# Editing a nanobody against the protein component of ribonuclease P

Target sequence: MQRLTKHQRIRTRPEYGRVFNQSKKIHSPHFTLLVHWTMQDQPARLGLIISKKAAPKAVDRNRIKRLVRESFRRQKSLKAADYVVVAKPSVKQLTNQQVLTCLQHLWQRI

Starting nanobody sequence: QVQLVESGGGLVQAGGSLRLSCGASGTLVSELSIGWYRQASGKQRELVASIDLDGRTYYADSVKGRFTISRDNAKNTVYLQMNSLKPEDTAVYYCKAGLISPDDYAEYWGQGTQVTVSS

Predicted complex (target, then binder):
Amino acid sequence: MQRLTKHQRIRTRPEYGRVFNQSKKIHSPHFTLLVHWTMQDQPARLGLIISKKAAPKAVDRNRIKRLVRESFRRQKSLKAADYVVVAKPSVKQLTNQQVLTCLQHLWQRI
Amino acid sequence: QVQLVESGGGLVQAGGSLRLSCGASGTLVSELSIGWYRQASGKQRELVASIDLDGRTYYADSVKGRFTISRDNAKNTVYLQMNSLKPEDTAVYYCKAGLISPDDYAEYWGQGTQVTVSS
């Protein structure tokens, strides 16, 4: 399974903070997607926020992280932006397929 | 519990200055991504200025060159210096803060402070 490169990841707290303050928000029952448009020559990048309050068990957090990264990797035509996926507590009750389906619907609403 | 308290609003004549303060309790402002927003009567709340964890700032075009956002970690406070005020700057000003990282997502708002600029 292919991994995201370092150029496809939001890496620092300041970068997350900029998305927090300067983003379009797309809400859904299990995730919130934050979209901060960037320069057109920049890659699409992914950040994840999966708190212990949302998923207390590390195995659940790691599962959701893998599924979000897989869903992002499958997108072929995302515009240049910083995308932050914020998980809600309800995600830990979902199967892998349910998570992927929810994320596909989020990507379509950009 | 994180709380934000704005202060420094008031009535001022056009061309005047005000300095808004956003004092934080329950956490350090050095850990927060902070923005000032304003809402004029009958309009949507808009971002005016923000400052991130590494000190990079953003300003809306309508306030560039007139407003300055800054952070004082020793006083645990974020400021908005507003110079050359215009009647169009009249609004309720809100401090918004985020405790944002891969492991945390929390959003906090102050109650707002009124700024009124008379001609």

The target was the protein component of ribonuclease P from Pseudomonadota, and the binder was a 119-residue nanobody (VHH). Residues were numbered sequentially along each chain, without an antibody numbering scheme. All structures and binding outcomes here were estimated computationally, and none was measured.

The site centred on a helical stretch of the target containing Arg13, Pro14, Tyr16, Gly17, Arg18, Phe20 and Asn21. Target Gln22 lay in the following loop, with Lys25, Ile49 and Val86 on strands. The nanobody's CDR1 and CDR2 met the two arginines with acidic side chains, while CDR3 lay against Tyr16 and Phe20. Each candidate was made from the template, meaning the best design so far, and compared with it.

## Candidate 1: G35Q

The predicted affinity flag for G35Q was down, by a large margin. Binder Gly35, in CDR1, had only grazed target Asn21, and glutamine there gave no reliable model of the complex. A likely explanation was that the position had little room for a side chain. The starting design remained the template.

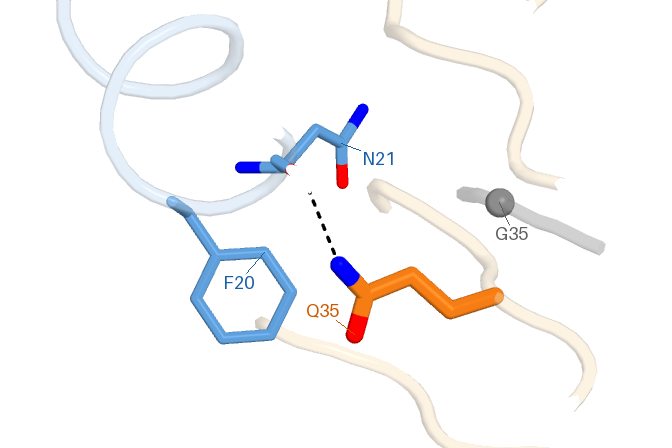
G35Q beside target Phe20 and Asn21, with the old side chain in gray, the new one in orange and target residues in blue. Here and below, any dashes link polar atoms that lie close in one sampled model; a bond that most other predictions lack is treated as absent in the text.

## Candidate 2: K96I

According to the prediction, K96I bound the target better than the template. Binder Lys96, in CDR3, had packed on target Phe20 and hydrogen-bonded to its backbone, but had also placed a positive charge near target Lys25. Isoleucine kept the packing, losing both the hydrogen bond and the like-charge pairing.

Elsewhere, binder Ser33 gained hydrogen bonds to target Asn21 and the Gly17 backbone, and framework Tyr37 gained one to Asn21. Relief of repulsion and a closer polar fit probably outweighed the lost bond. K96I was carried forward.

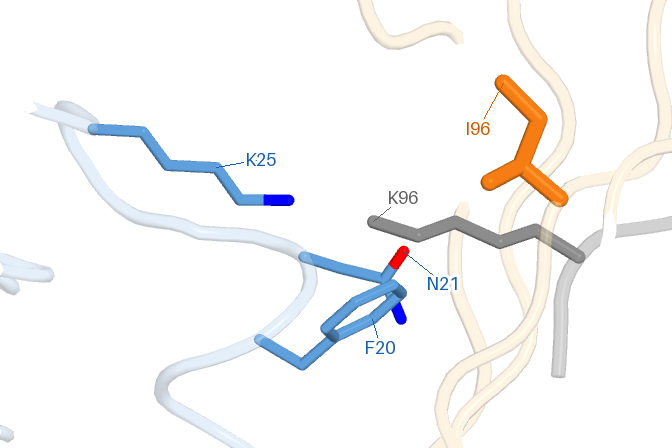
K96I with target Phe20, Asn21 and Lys25.

## Candidate 3: D52Y

Per the model, D52Y probably raised affinity. Binder Asp52, in CDR2, had packed against target Arg18 and formed a salt bridge with it. Tyrosine gave up the bridge but spread across target Gly17, Arg18 and Asn21 and hydrogen-bonded to Gln22.

Binder Ser33 lost its new hydrogen bonds, and binder Arg56 stopped packing on Arg18. Even so, a broad ring with a polar tip seemed to suit this helix face, where glycine leaves room for close approach. D52Y joined K96I in the template.

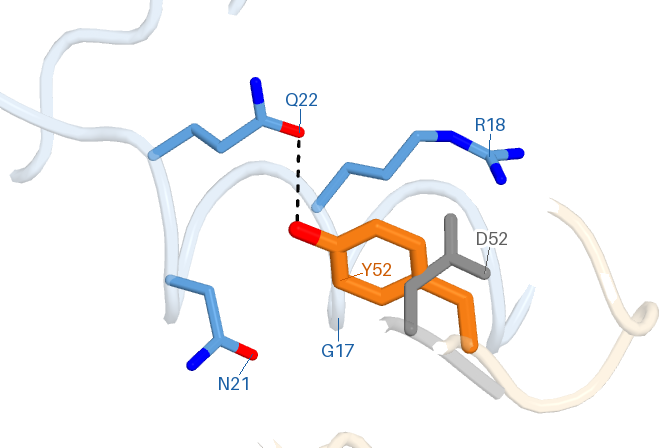
D52Y with target Gly17, Arg18, Asn21 and Gln22.

## Candidate 4: Y52H

Y52H was flagged as far down in predicted affinity. No trustworthy bound arrangement emerged with histidine. Its smaller, more polar ring may have been unable to cover the helix and reach target Gln22 as tyrosine had, while also lacking the original aspartate's attraction to Arg18. Binder Tyr52 was retained.

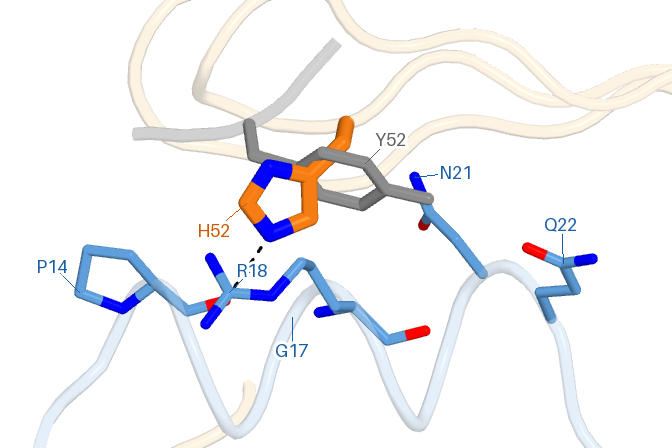
Y52H with target Pro14, Gly17, Arg18, Asn21 and Gln22.

## Candidate 5: E31D

The prediction had E31D binding about as well as the template. Binder Glu31, in CDR1, had engaged target Arg13 through a backbone hydrogen bond and a salt bridge. The shorter aspartate kept only the backbone bond. This suggested that the bridge contributed little, as is common for ion pairs exposed to water. The edit was not kept.

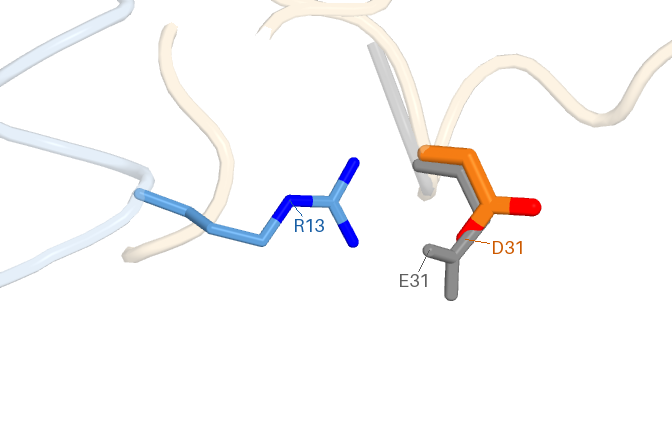
E31D with target Arg13.

## Candidate 6: Y105F

In the model, Y105F probably lowered affinity. Binder Tyr105, in CDR3, had packed on target Phe20, Ile49 and Val86. Phenylalanine held the first two but no longer reached Val86, and binder Ser101 lost its packing on target Arg13. No hydrogen bond had been seen for the hydroxyl, so its value may have lain in extra reach or in seating the loop. Tyr105 stayed.

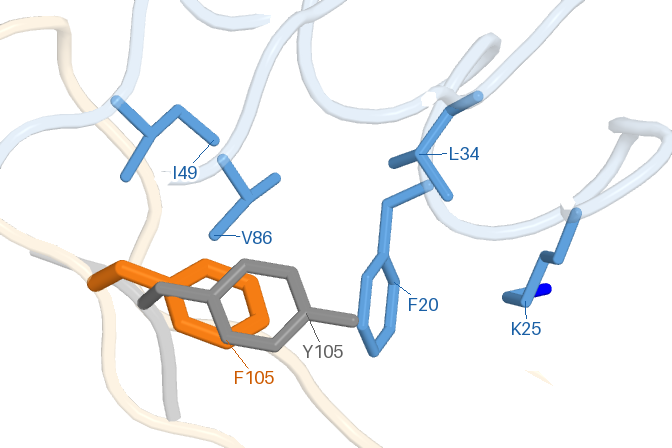
Y105F with target Phe20, Lys25, Leu34, Ile49 and Val86.

## Candidate 7: D54I

The computed affinity flag for D54I pointed sharply down. Binder Asp54, in CDR2, had packed on target Pro14 and formed a salt bridge with Arg18. With isoleucine, the complex could not be modelled with confidence.

Since D52Y had already removed the other acid facing Arg18, this edit plausibly left the arginine without a countercharge, close to binder Arg56. A branched side chain may also have disturbed the loop. The template was unchanged.

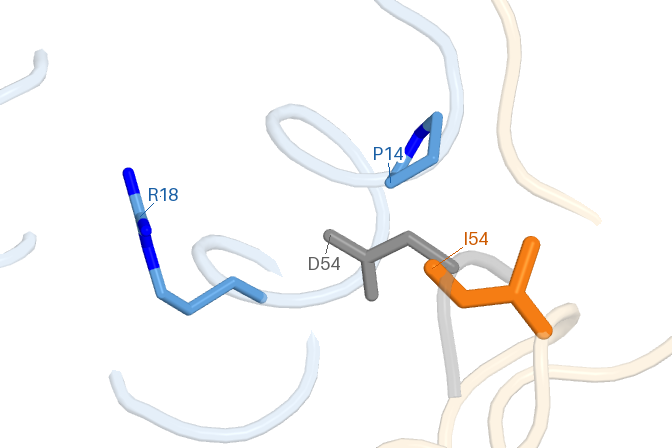
D54I with target Pro14 and Arg18.

## Candidate 8: P102L

According to the prediction, P102L bound worse than the template. Binder Pro102, in CDR3, had packed on target Tyr16 and made a backbone-to-backbone hydrogen bond with Ile50. Leucine preserved the packing but lost that bond, and binder Ser101 came away from target Arg13. Proline's rigid ring probably helped hold the loop in a shape that allowed backbone pairing. It was retained.

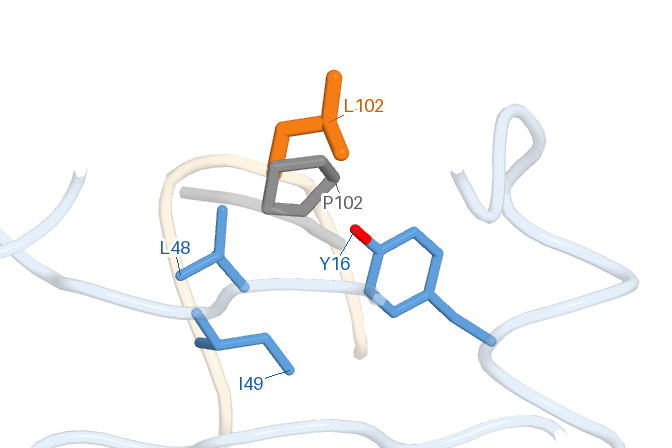
P102L with target Tyr16, Leu48 and Ile49.

## Candidate 9: Y58K

Per the model, Y58K probably weakened binding greatly. Binder Tyr58, in CDR2, had packed against target Gln22, whereas the lysine variant had no dependable placement on the target. The edit removed a flat packing surface and added positive charge near an already basic site, and either could have been responsible. It was dropped.

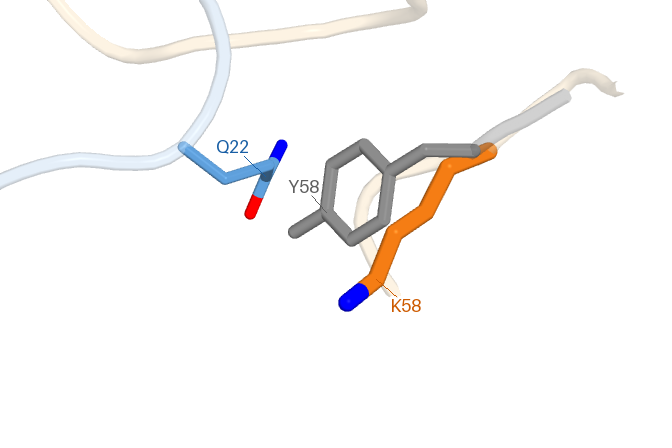
Y58K with target Gln22.

## Candidate 10: Y58F

Predicted affinity for Y58F was flagged as essentially flat. Phenylalanine packed on target Gln22 just as binder Tyr58 had. Taken with the lysine result, this suggested that the ring was the useful part and the hydroxyl was dispensable. With no gain, the template kept tyrosine.

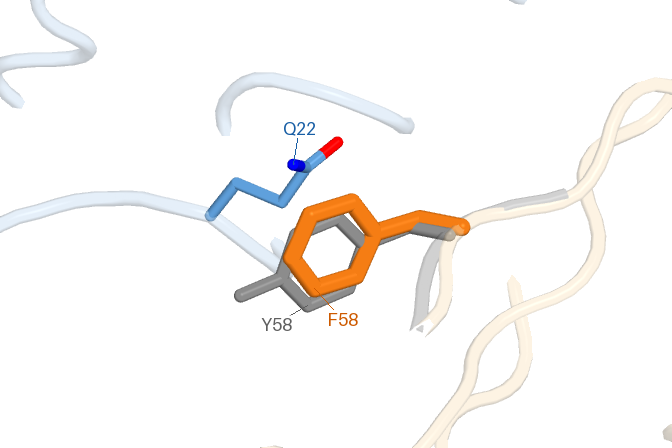
Y58F with target Gln22.

## Candidate 11: Y52F

The Y52F variant was predicted to bind less well than the template. Phenylalanine reproduced the packing of binder Tyr52 on target Gly17, Arg18 and Asn21 but could not hydrogen-bond to Gln22. Binder Ser33 recovered its bonds to Asn21 and the Gly17 backbone, evidently without making up the difference.

Here the hydroxyl appeared to matter. Across aspartate, histidine, phenylalanine and tyrosine, only tyrosine was seen to combine broad packing with the Gln22 bond, and it stayed.

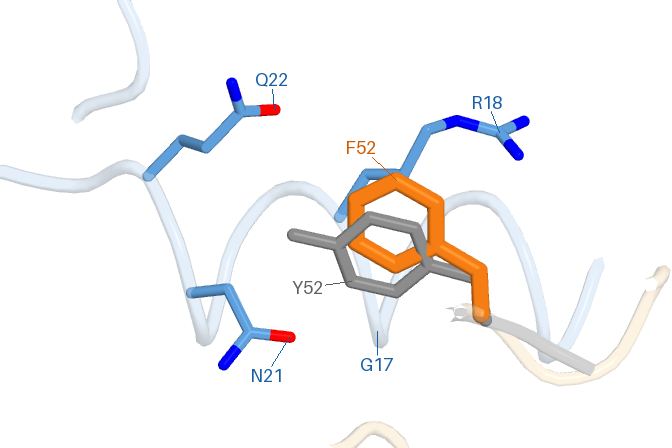
Y52F with target Gly17, Arg18, Asn21 and Gln22.

## Candidate 12: G98V

By the model's estimate, G98V probably cost a great deal of affinity. Binder Gly98, in CDR3, had made only glancing contact with target Phe20, and valine yielded no credible complex. Branching right beside the backbone may have crowded the loop or restricted its shape, though no contacts were available to confirm this. The edit was set aside.

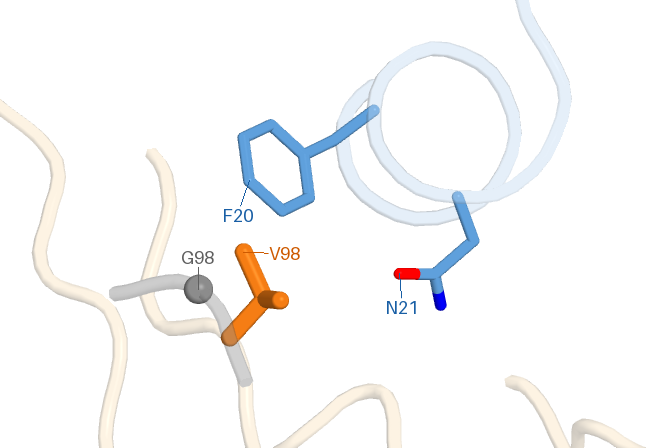
G98V with target Phe20 and Asn21.

## Candidate 13: I100A

The predicted affinity flag for I100A was down. Binder Ile100, in CDR3, had bridged target Tyr16 and Phe20. Alanine reached only Tyr16, and binder Ser101 again lost its contact with target Arg13. A methyl group was probably too small to cover the hydrophobic patch formed by the two rings. Ile100 was kept.

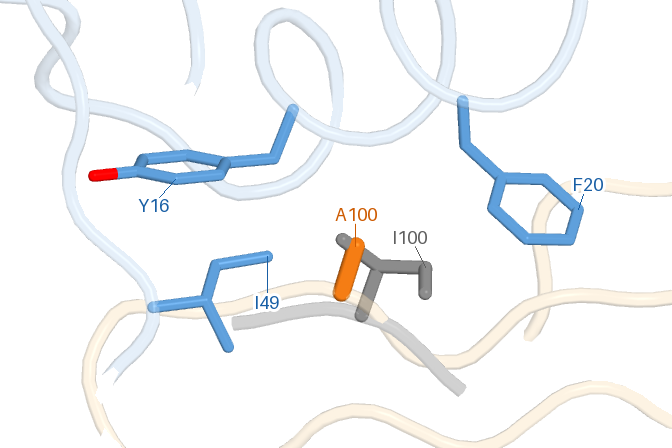
I100A with target Tyr16, Phe20 and Ile49.

## Candidate 14: G35L

According to the prediction, G35L bound far worse than the template. Like glutamine earlier, leucine replaced the faint contact between binder Gly35 and target Asn21 and left no convincing bound structure. Similar results from a polar and a nonpolar residue pointed to bulk as the likely problem. Gly35 remained.

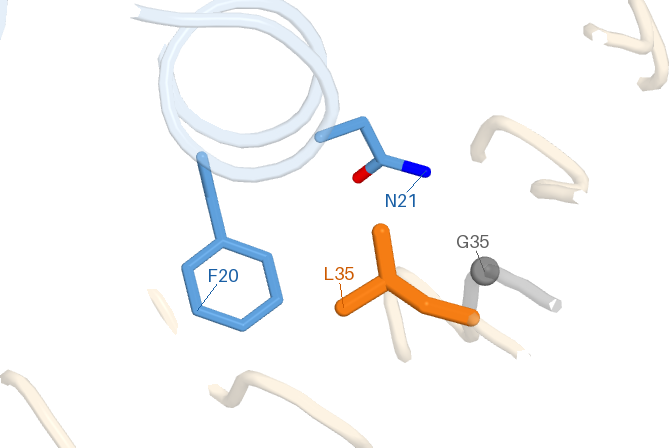
G35L with target Phe20 and Asn21.

## Candidate 15: L53E

Per the model, L53E probably reduced affinity. In the template, binder Leu53 of CDR2 packed on target Arg13. Glutamate packed on Arg13 and Pro14 and added a salt bridge to Arg13.

However, binder Glu31 lost its own bridge to that arginine, so the ion pair had merely changed hands. Binder Tyr37 also lost its hydrogen bond to the backbone of target Asn21, and binder Ser50 stopped packing on that residue. The local gain seemed to come at the expense of the wider fit, and Leu53 stayed.

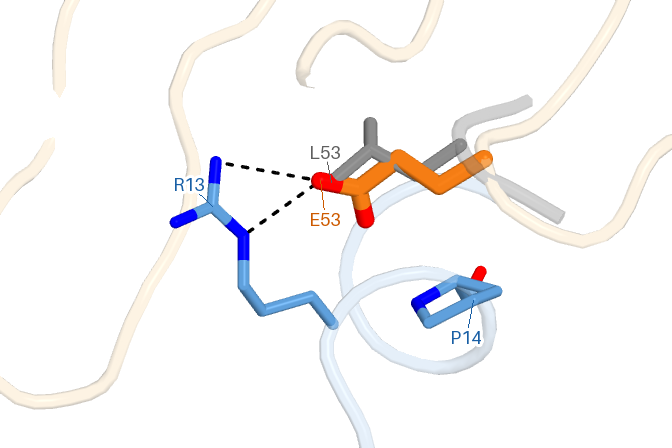
L53E with target Arg13 and Pro14.

## Candidate 16: G98Y

G98Y was flagged as up in predicted affinity. Where binder Gly98 had scarcely met target Phe20, tyrosine packed on Phe20 and Asn21 and hydrogen-bonded to Lys25.

Other CDR3 contacts shifted too. Binder Ile100 gained a backbone hydrogen bond to target Arg13, binder Asp103 formed a salt bridge with target Lys65, and binder Asp104 packed on target Ser51. Packing was lost between binder Leu47 and target Asn21, binder Ser101 and target Arg13, and binder Pro102 and target Tyr16.

The contrast with valine suggested that shape mattered more than size: tyrosine is unbranched at its first side-chain carbon and long enough to reach Lys25. G98Y was carried forward.

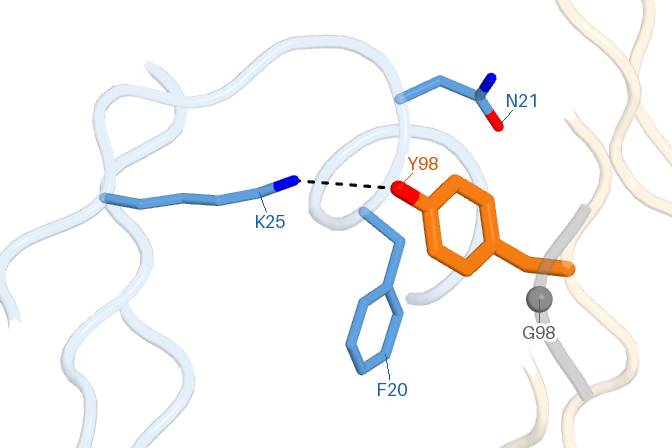
G98Y with target Phe20, Asn21 and Lys25.

## The final design

The best design overall was D52Y+K96I+G98Y. It was predicted to bind far better than the starting nanobody, with a confidently modelled interface.

Final sequence: QVQLVESGGGLVQAGGSLRLSCGASGTLVSELSIGWYRQASGKQRELVASIYLDGRTYYADSVKGRFTISRDNAKNTVYLQMNSLKPEDTAVYYCIAYLISPDDYAEYWGQGTQVTVSS

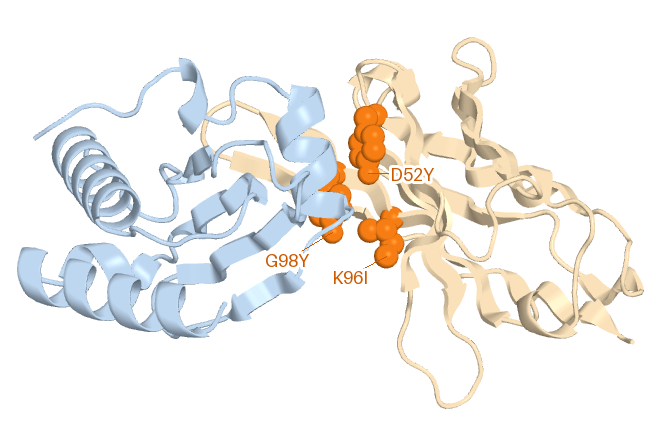
The whole final complex, with the target in pale blue, the binder in pale orange and the side chains that differ from the start as orange spheres.

## What the predictions favored on this target

The predictions favored broad coverage of the target helix by side chains that could also make a hydrogen bond. Binder position 52 preferred tyrosine, lying over target Gly17, Arg18 and Asn21 and bonding to Gln22. So did position 98, lying over Phe20 and Asn21 and bonding to Lys25. Position 58 accepted either tyrosine or phenylalanine against Gln22.

Around target Tyr16 and Phe20, the models favored a substantial hydrophobic residue at binder position 100, with proline at 102 and tyrosine at 105. Those preferences were tested before G98Y changed the loop's contacts, after which Pro102 no longer packed on Tyr16 and Tyr105 packed only on Phe20.

Charge appeared to help selectively. The predictions favored keeping binder Asp54 opposite target Arg18, while either acid served at position 31, and uncharged isoleucine beat lysine at 96 near target Lys25. They argued against bulk at binder position 35, histidine at 52, lysine at 58, valine at 98, and an extra acid at 53 competing for target Arg13.